User: The target is an Oberon coiled-coil region domain-containing protein.

Target sequence: MLAGLANLSVTDCGSDDPDLKREMEKQFVDLLTEELKLQEAVAEEHIHHMNVTFAEAKRVASQYQREAEKCNAATETCEEAREQAEALLIRERKITSLWEQRARQLGWEGE

Starting minibinder: PSSDDDLDDLEDMIRRYQRALERLRRSPPGDPRRAIRLDKLLIATLAVYNRLLIGWIEKKEGGGSPEEIAELERAIAEAKALAREVLAEL

Modelled complex:
Amino acid sequence: MLAGLANLSVTDCGSDDPDLKREMEKQFVDLLTEELKLQEAVAEEHIHHMNVTFAEAKRVASQYQREAEKCNAATETCEEAREQAEALLIRERKITSLWEQRARQLGWEGE
Amino acid sequence: PSSDDDLDDLEDMIRRYQRALERLRRSPPGDPRRAIRLDKLLIATLAVYNRLLIGWIEKKEGGGSPEEIAELERAIAEAKALAREVLAEL
């Protein structure tokens, strides 16, 4: 339900001008405005989630460096770390596919 | 975060991740940590790529200048190329 443009702007607290909103809706709304608003909200949430995921991946990498130093004879902790990294990668690729699909709808021609 | 500083930060991340890949290419074969590090590097690279794509979408929808869009497109291409290189090492 949430998607699209993350232009939250620093000043968007209470920015609810009915006249401006109505006019933009007349110019833009008929086909795409609600879908774009939903996609903007989802994109914003995905951006936040991606930042949290990146910070978590860095923290986990540091933990695994220390555990690898302990895992000289036993590899079980390393295998759990690999399973977690693979699960995170699958999720990240899914998010990437969604954004590439949206970019292509806007004329993106990159691979 | 400021969009100008954000792009510089993301480009800095791409450069650091490129150097991390170079170090991983030189690591010994059979190091069990190599595969984990490559997975983490790929996750980080895709996160940067996704943030760049979102920025590109924002500029396309908000009427960003061709120069801003071209800057983003170059960074996106670099991040995607890096992701492909990391995948090739896995």

All structures and binding effects here are computed rather than measured, so they may be mistaken. What does the binder substitution E73A do?

Advisor: E73A is predicted to leave binding about the same, so the starting design stays. Position 73 lies in the binder's third helix, but neither version can be placed reliably on the target, leaving no contacts to compare.

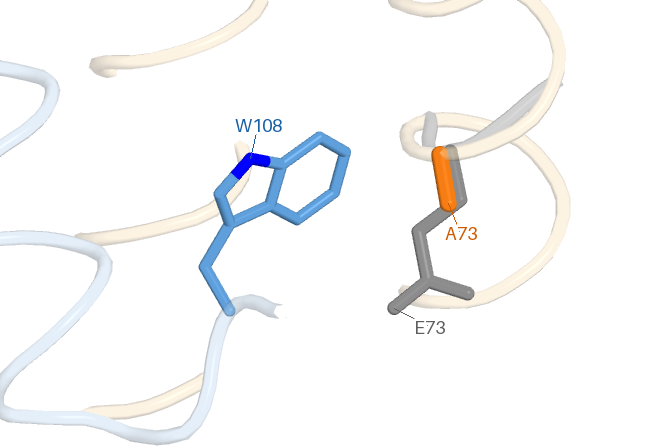
E73A is shown with target Trp108, with the old side chain in gray, the new one in orange and the target in blue. In every panel, a dashed line is a polar contact in that particular model; the text counts only contacts that most of the models share.

User: What about L46G+I54Y?

Advisor: This variant is predicted to bind worse and is dropped. Both positions are in the binder's second helix, and the binding mode remains uncertain. Glycine might loosen the helix, but its effect cannot be separated from the tyrosine's.

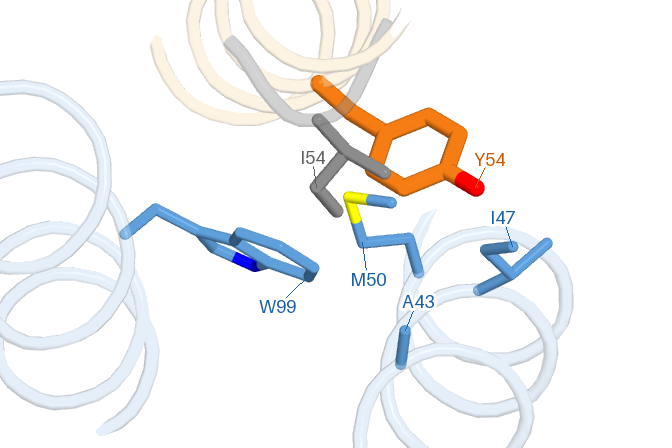
I54Y is shown with target Ala43, Ile47, Met50 and Trp99.

User: How does D39R fare?

Advisor: D39R is predicted to bind far better and becomes the best design so far. The complex now has a well-defined arrangement, in which Arg39, on the binder's second helix, lies against target Arg82, Ala85 and Glu86 and forms a salt bridge with Glu86. Aspartate would probably repel that glutamate, whereas arginine offers the opposite charge and a longer chain for packing. This seems to outweigh the nearby positive charge of target Arg82.

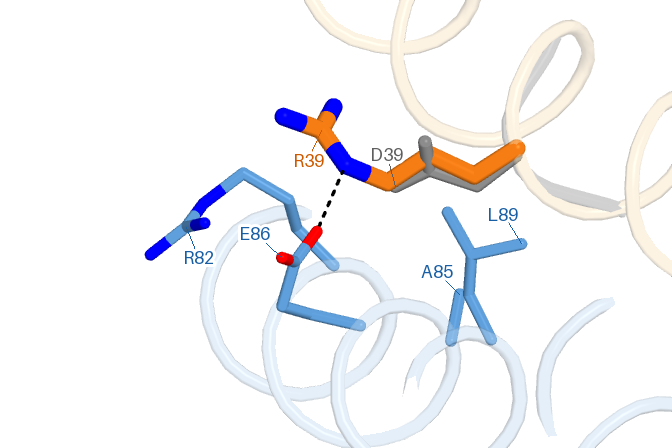
D39R is shown with target Arg82, Ala85, Glu86 and Leu89.

User: What happens with E73F on that background?

Advisor: E73F is computed to be unfavorable and is not kept. Binder Glu73 has no persistent target partner at this stage, while phenylalanine rests against target Trp108 and Gly110. Binder Arg84 also gains contact with target Glu111. These added contacts do not explain the decline.

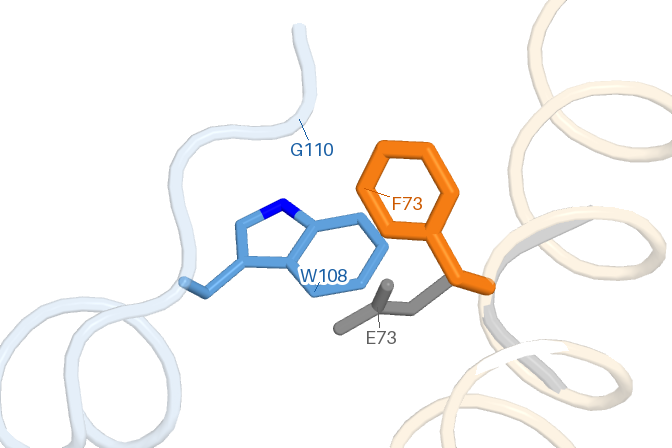
E73F is shown with target Trp108 and Gly110.

User: And N50D?

Advisor: Predicted binding is far worse, so binder Asn50 stays. From the second helix, it hydrogen-bonds to target Glu92 and Thr96 and sits against Thr96 and Trp99. With aspartate, the binder has no reliable placement. A likely reason is that aspartate loses the amide's hydrogen-bond donor and puts a negative charge beside target Glu92.

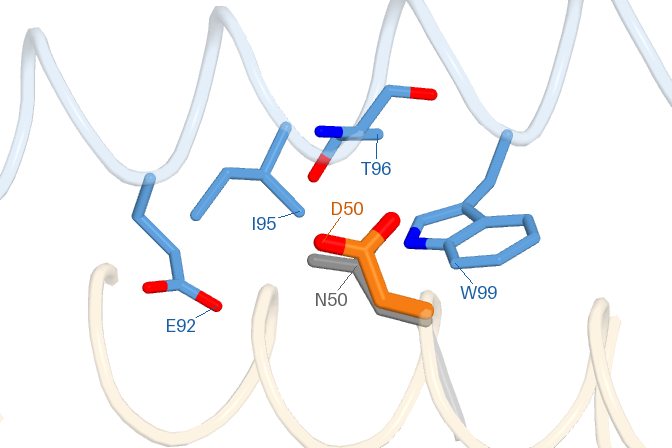
N50D is shown with target Glu92, Ile95, Thr96 and Trp99.

User: What does L42Y do?

Advisor: L42Y is computed to be strongly unfavorable and is discarded. Leu42, in the binder's second helix, makes a hydrophobic contact with target Leu89, and with tyrosine the modelled complex becomes uncertain. The larger ring and its polar hydroxyl may fit poorly where the two leucines meet.

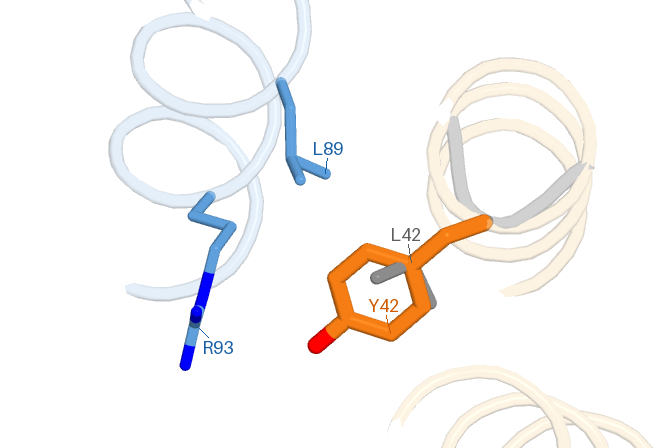
L42Y is shown with target Leu89 and Arg93.

User: How about A47K+I54E?

Advisor: The pair is predicted to bind far better and joins D39R in the best design so far. On the binder's second helix, Ala47 only grazes target Glu92, whereas Lys47 lies against it and forms a salt bridge. Binder position 54 touches target Trp99 as either isoleucine or glutamate. The new charge pair plausibly helps, but the binder also shifts on the target, and neither substitution is tested alone.

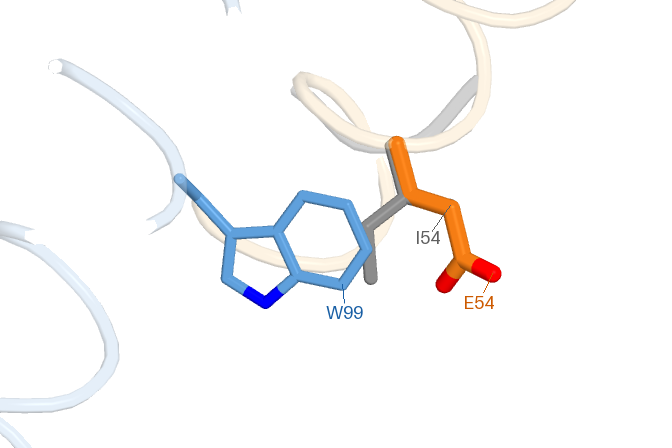
I54E is shown with target Trp99.

User: What comes of I36V+L87A?

Advisor: This variant is computed to be favorable, and both substitutions carry forward. On the binder's second helix, the smaller Val36 keeps isoleucine's contacts with target Ala81 and Arg82 but trades Cys78 for Cys71. Position 87, on the third helix, only brushes target Arg93 before and after. Binder Arg33 and Ala35 gain contacts with target Cys71 and Arg82, respectively. That suggests a closer fit around valine, though the gain belongs to the pair.

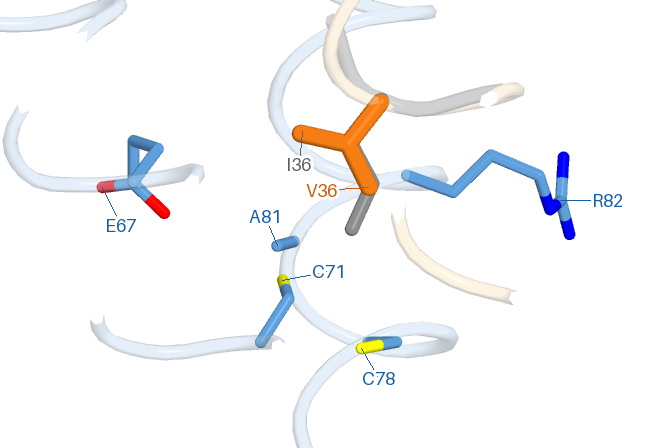
I36V is shown with target Cys71, Cys78, Ala81 and Arg82.

User: What is the effect of K60V+E61M?

Advisor: Predicted binding is essentially unchanged, and the pair is not adopted. Late in the binder's second helix, position 60 skims target Leu106 and position 61 rests on it in both versions. The more hydrophobic side chains find no new partners, and binder Arg33 loses contact with target Cys71.

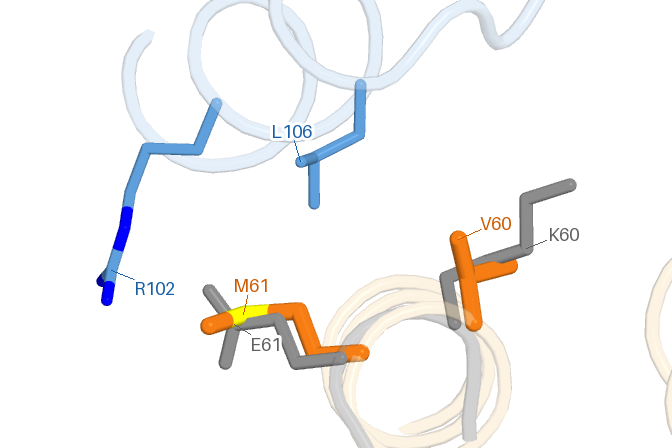
K60V+E61M is shown with target Arg102 and Leu106.

User: And V36M+K80R?

Advisor: It is predicted to bind worse, so the best design so far stands. Binder Met36 still meets target Ala81 and Arg82, but target Cys71 loses contact with both this position and binder Arg33. On the binder's third helix, Arg80 still touches target Glu111 but lacks lysine's salt bridge to target Glu100. The bridge from binder Arg84 to target Glu111 also disappears. Poorer packing, lost charge pairs or both could be responsible.

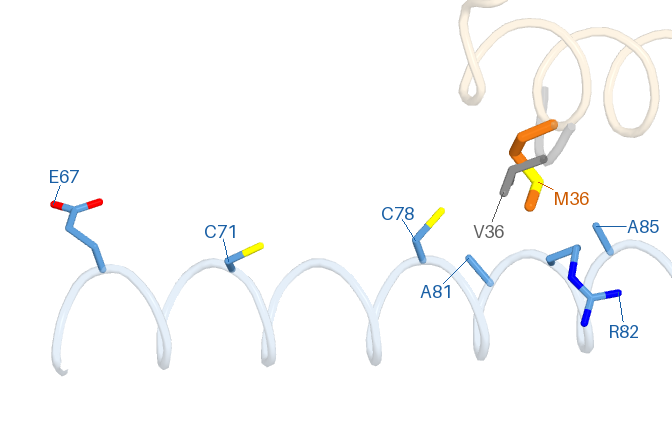
V36M is shown with target Cys71, Cys78, Ala81 and Arg82.

User: How does R33Y+R37D compare?

Advisor: It is computed to be roughly neutral and is left out. Early in the binder's second helix, Tyr33 touches target Cys78 in place of arginine's partners, Cys71 and Asn72. Binder Asp37 gives up only a glancing contact with target Tyr64. This edge of the interface appears tolerant.

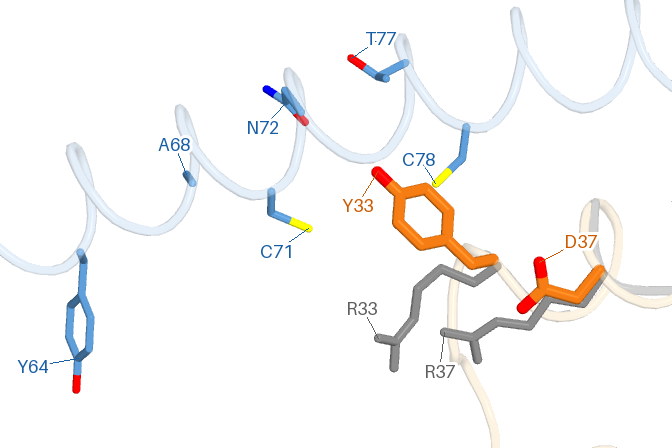
R33Y+R37D is shown with target Tyr64, Cys71, Asn72 and Cys78.

User: What about K47R+L90D?

Advisor: This pair is computed to be unfavorable and is dropped. Binder Arg47 preserves the packing and salt bridge with target Glu92, while Asp90, at the binder's tail, loses leucine's faint contacts with target Leu89 and Arg93. The binder shifts, so its Ile43 replaces its Arg39 against target Ala85, and its Leu53 reaches target Trp108. The rearrangement may be costly, but it cannot be assigned to either substitution.

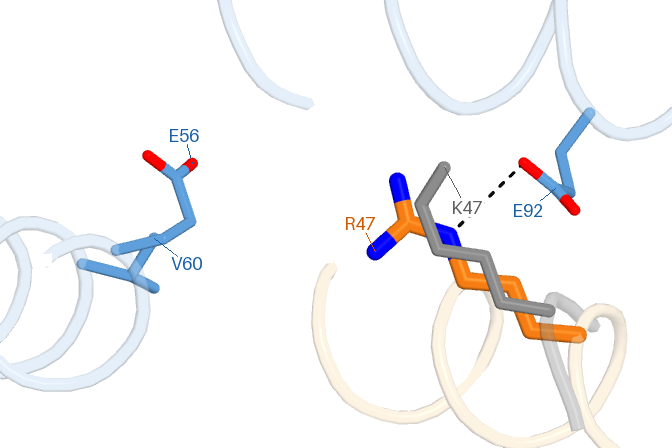
K47R is shown with target Glu56, Val60 and Glu92.

User: What does R51E+E54H do?

Advisor: The variant is predicted to bind about as well, and neither second-helix substitution is kept. Binder position 51 has no lasting target contact with either charge, and His54 lies against target Trp99 as glutamate does. The binder moves, gaining contact between its Leu53 and target Trp108, while its Arg33 leaves target Cys71 and its Arg84 loses the bridge to target Glu111. These changes may offset one another.

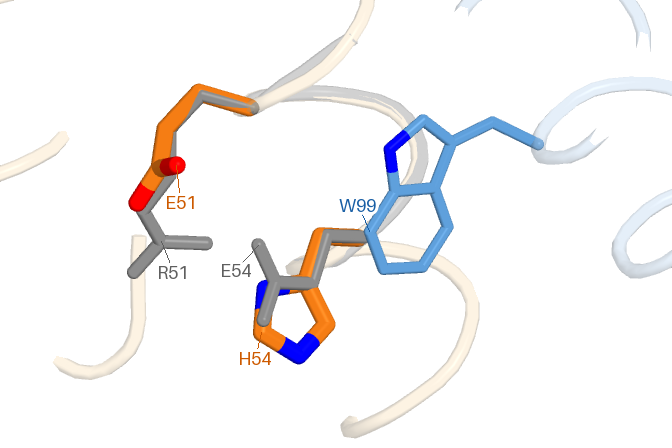
R51E+E54H is shown with target Trp99.

User: How does N50L fare?

Advisor: N50L is predicted to bind far worse and is rejected. Leucine is close to asparagine in size but cannot make its hydrogen bonds to target Glu92 and Thr96, and no dependable binding mode emerges. Since both leucine and aspartate fare badly, the amide's hydrogen bonding probably matters more than size alone.

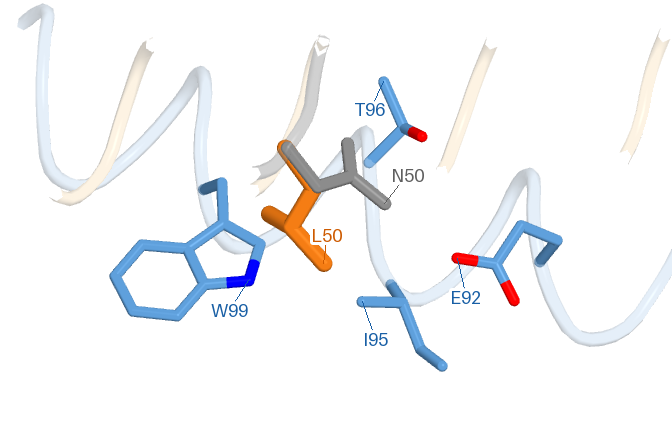
N50L is shown with target Glu92, Ile95, Thr96 and Trp99.

User: What happens with A35Q+Y49R?

Advisor: The computed effect is about neutral, so the best design so far is unchanged. On the binder's second helix, position 35 touches target Arg82 either way. Binder Tyr49 lies against target Thr96 and Glu100 and hydrogen-bonds to the latter. Arginine instead forms a salt bridge with Glu100 and a hydrogen bond to the target backbone at Glu111, perhaps an even exchange. Elsewhere, binder Leu53 trades target Glu100 for Trp108, and binder Arg33 and Glu73 lose target Cys71 and Trp108, respectively.

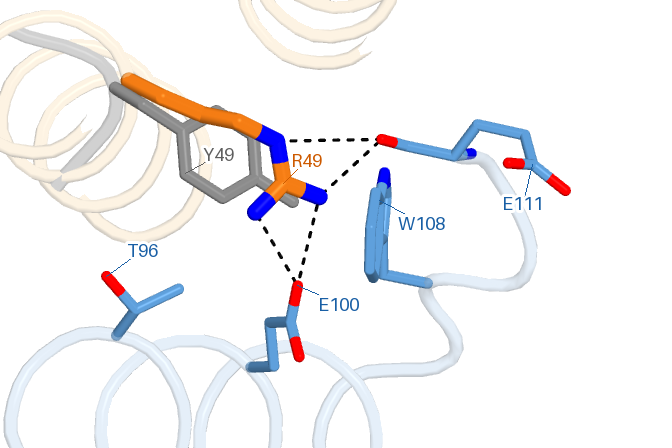
Y49R is shown with target Thr96, Glu100, Trp108 and Glu111.

User: And I43F+N50Y?

Advisor: This variant is computed to be highly unfavorable and is set aside. On the binder's second helix, Ile43 nestles against target Leu88 and Leu89, while Asn50 hydrogen-bonds to target Glu92 and Thr96. With both aromatic replacements, the binder's placement becomes uncertain. Losing the amide would fit the other results at position 50, though crowding by phenylalanine may contribute.

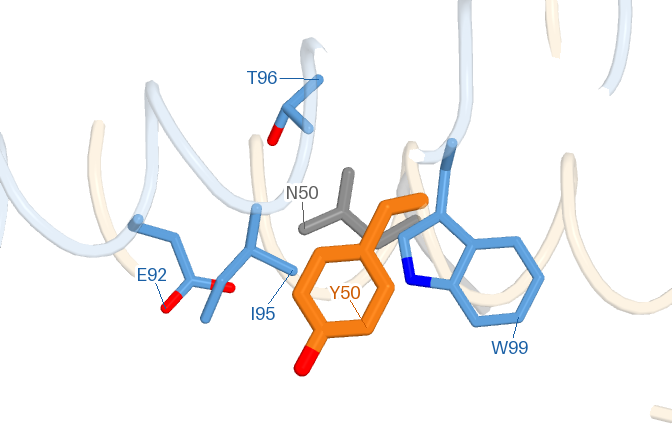
N50Y is shown with target Glu92, Ile95, Thr96 and Trp99.

User: What does A87D do?

Advisor: Predicted binding stays about level, so binder Ala87 remains. Aspartate turns a marginal third-helix contact with target Arg93 into a salt bridge, and binder Leu53 gains contact with target Trp108. A peripheral charge pair may do little more than repay the cost of displacing water.

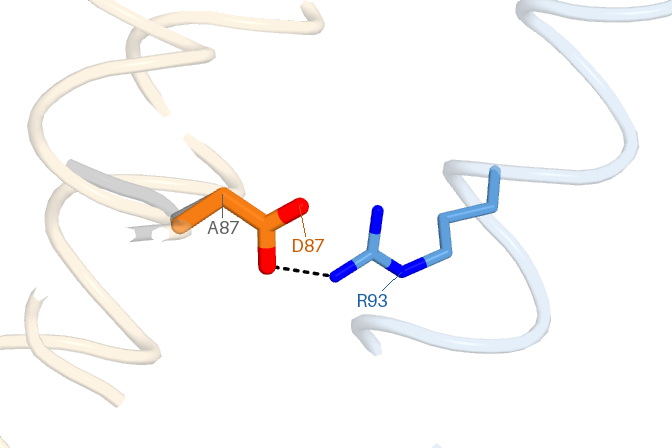
A87D is shown with target Arg93.

User: Which design is best overall?

Advisor: The design carrying I36V+D39R+A47K+I54E+L87A ranks highest. It is predicted to bind far better than the start, with a confidently modelled interface.

Final sequence: PSSDDDLDDLEDMIRRYQRALERLRRSPPGDPRRAVRLRKLLIATLKVYNRLLEGWIEKKEGGGSPEEIAELERAIAEAKALAREVAAEL

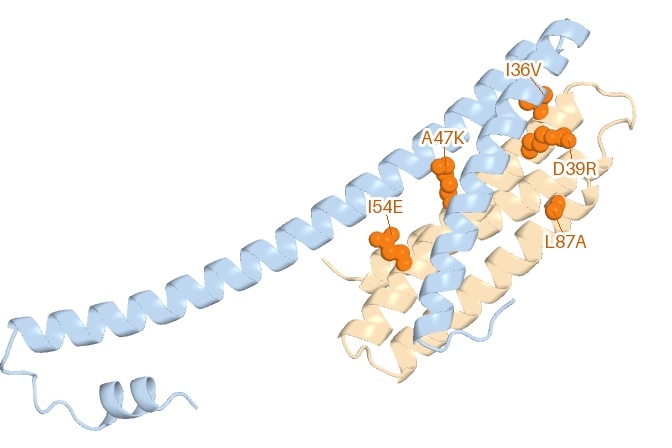
The whole complex is shown with the target in pale blue, the binder in pale orange and the side chains that differ from the start as orange spheres.

User: What does this target want from a binder?

Advisor: The predictions favor a second helix that matches the target's glutamates: Arg39 for target Glu86, and the Asn50 amide for target Glu92 and Thr96. Binder Lys47 also pairs with Glu92, though its benefit is seen only together with I54E. On the third helix, binder Lys80 and Arg84 bridge to target Glu100 and Glu111.

Around these polar contacts, the predictions favor aliphatic packing: binder Val36 against target Cys71 and Ala81, and binder Leu42 and Ile43 against the target's Leu88 and Leu89 patch. Binder Leu53, Trp56 and Ile57 cover the target from Trp99 to Trp108, although no variant tests them.

Binder positions 33, 35, 37, 49, 51, 54, 60, 61 and 87 appear to tolerate some variation. The predictions argue against replacing Asn50 or putting tyrosine at 42, and more moderately against phenylalanine at 73. An extra contact or salt bridge does not by itself guarantee better predicted binding.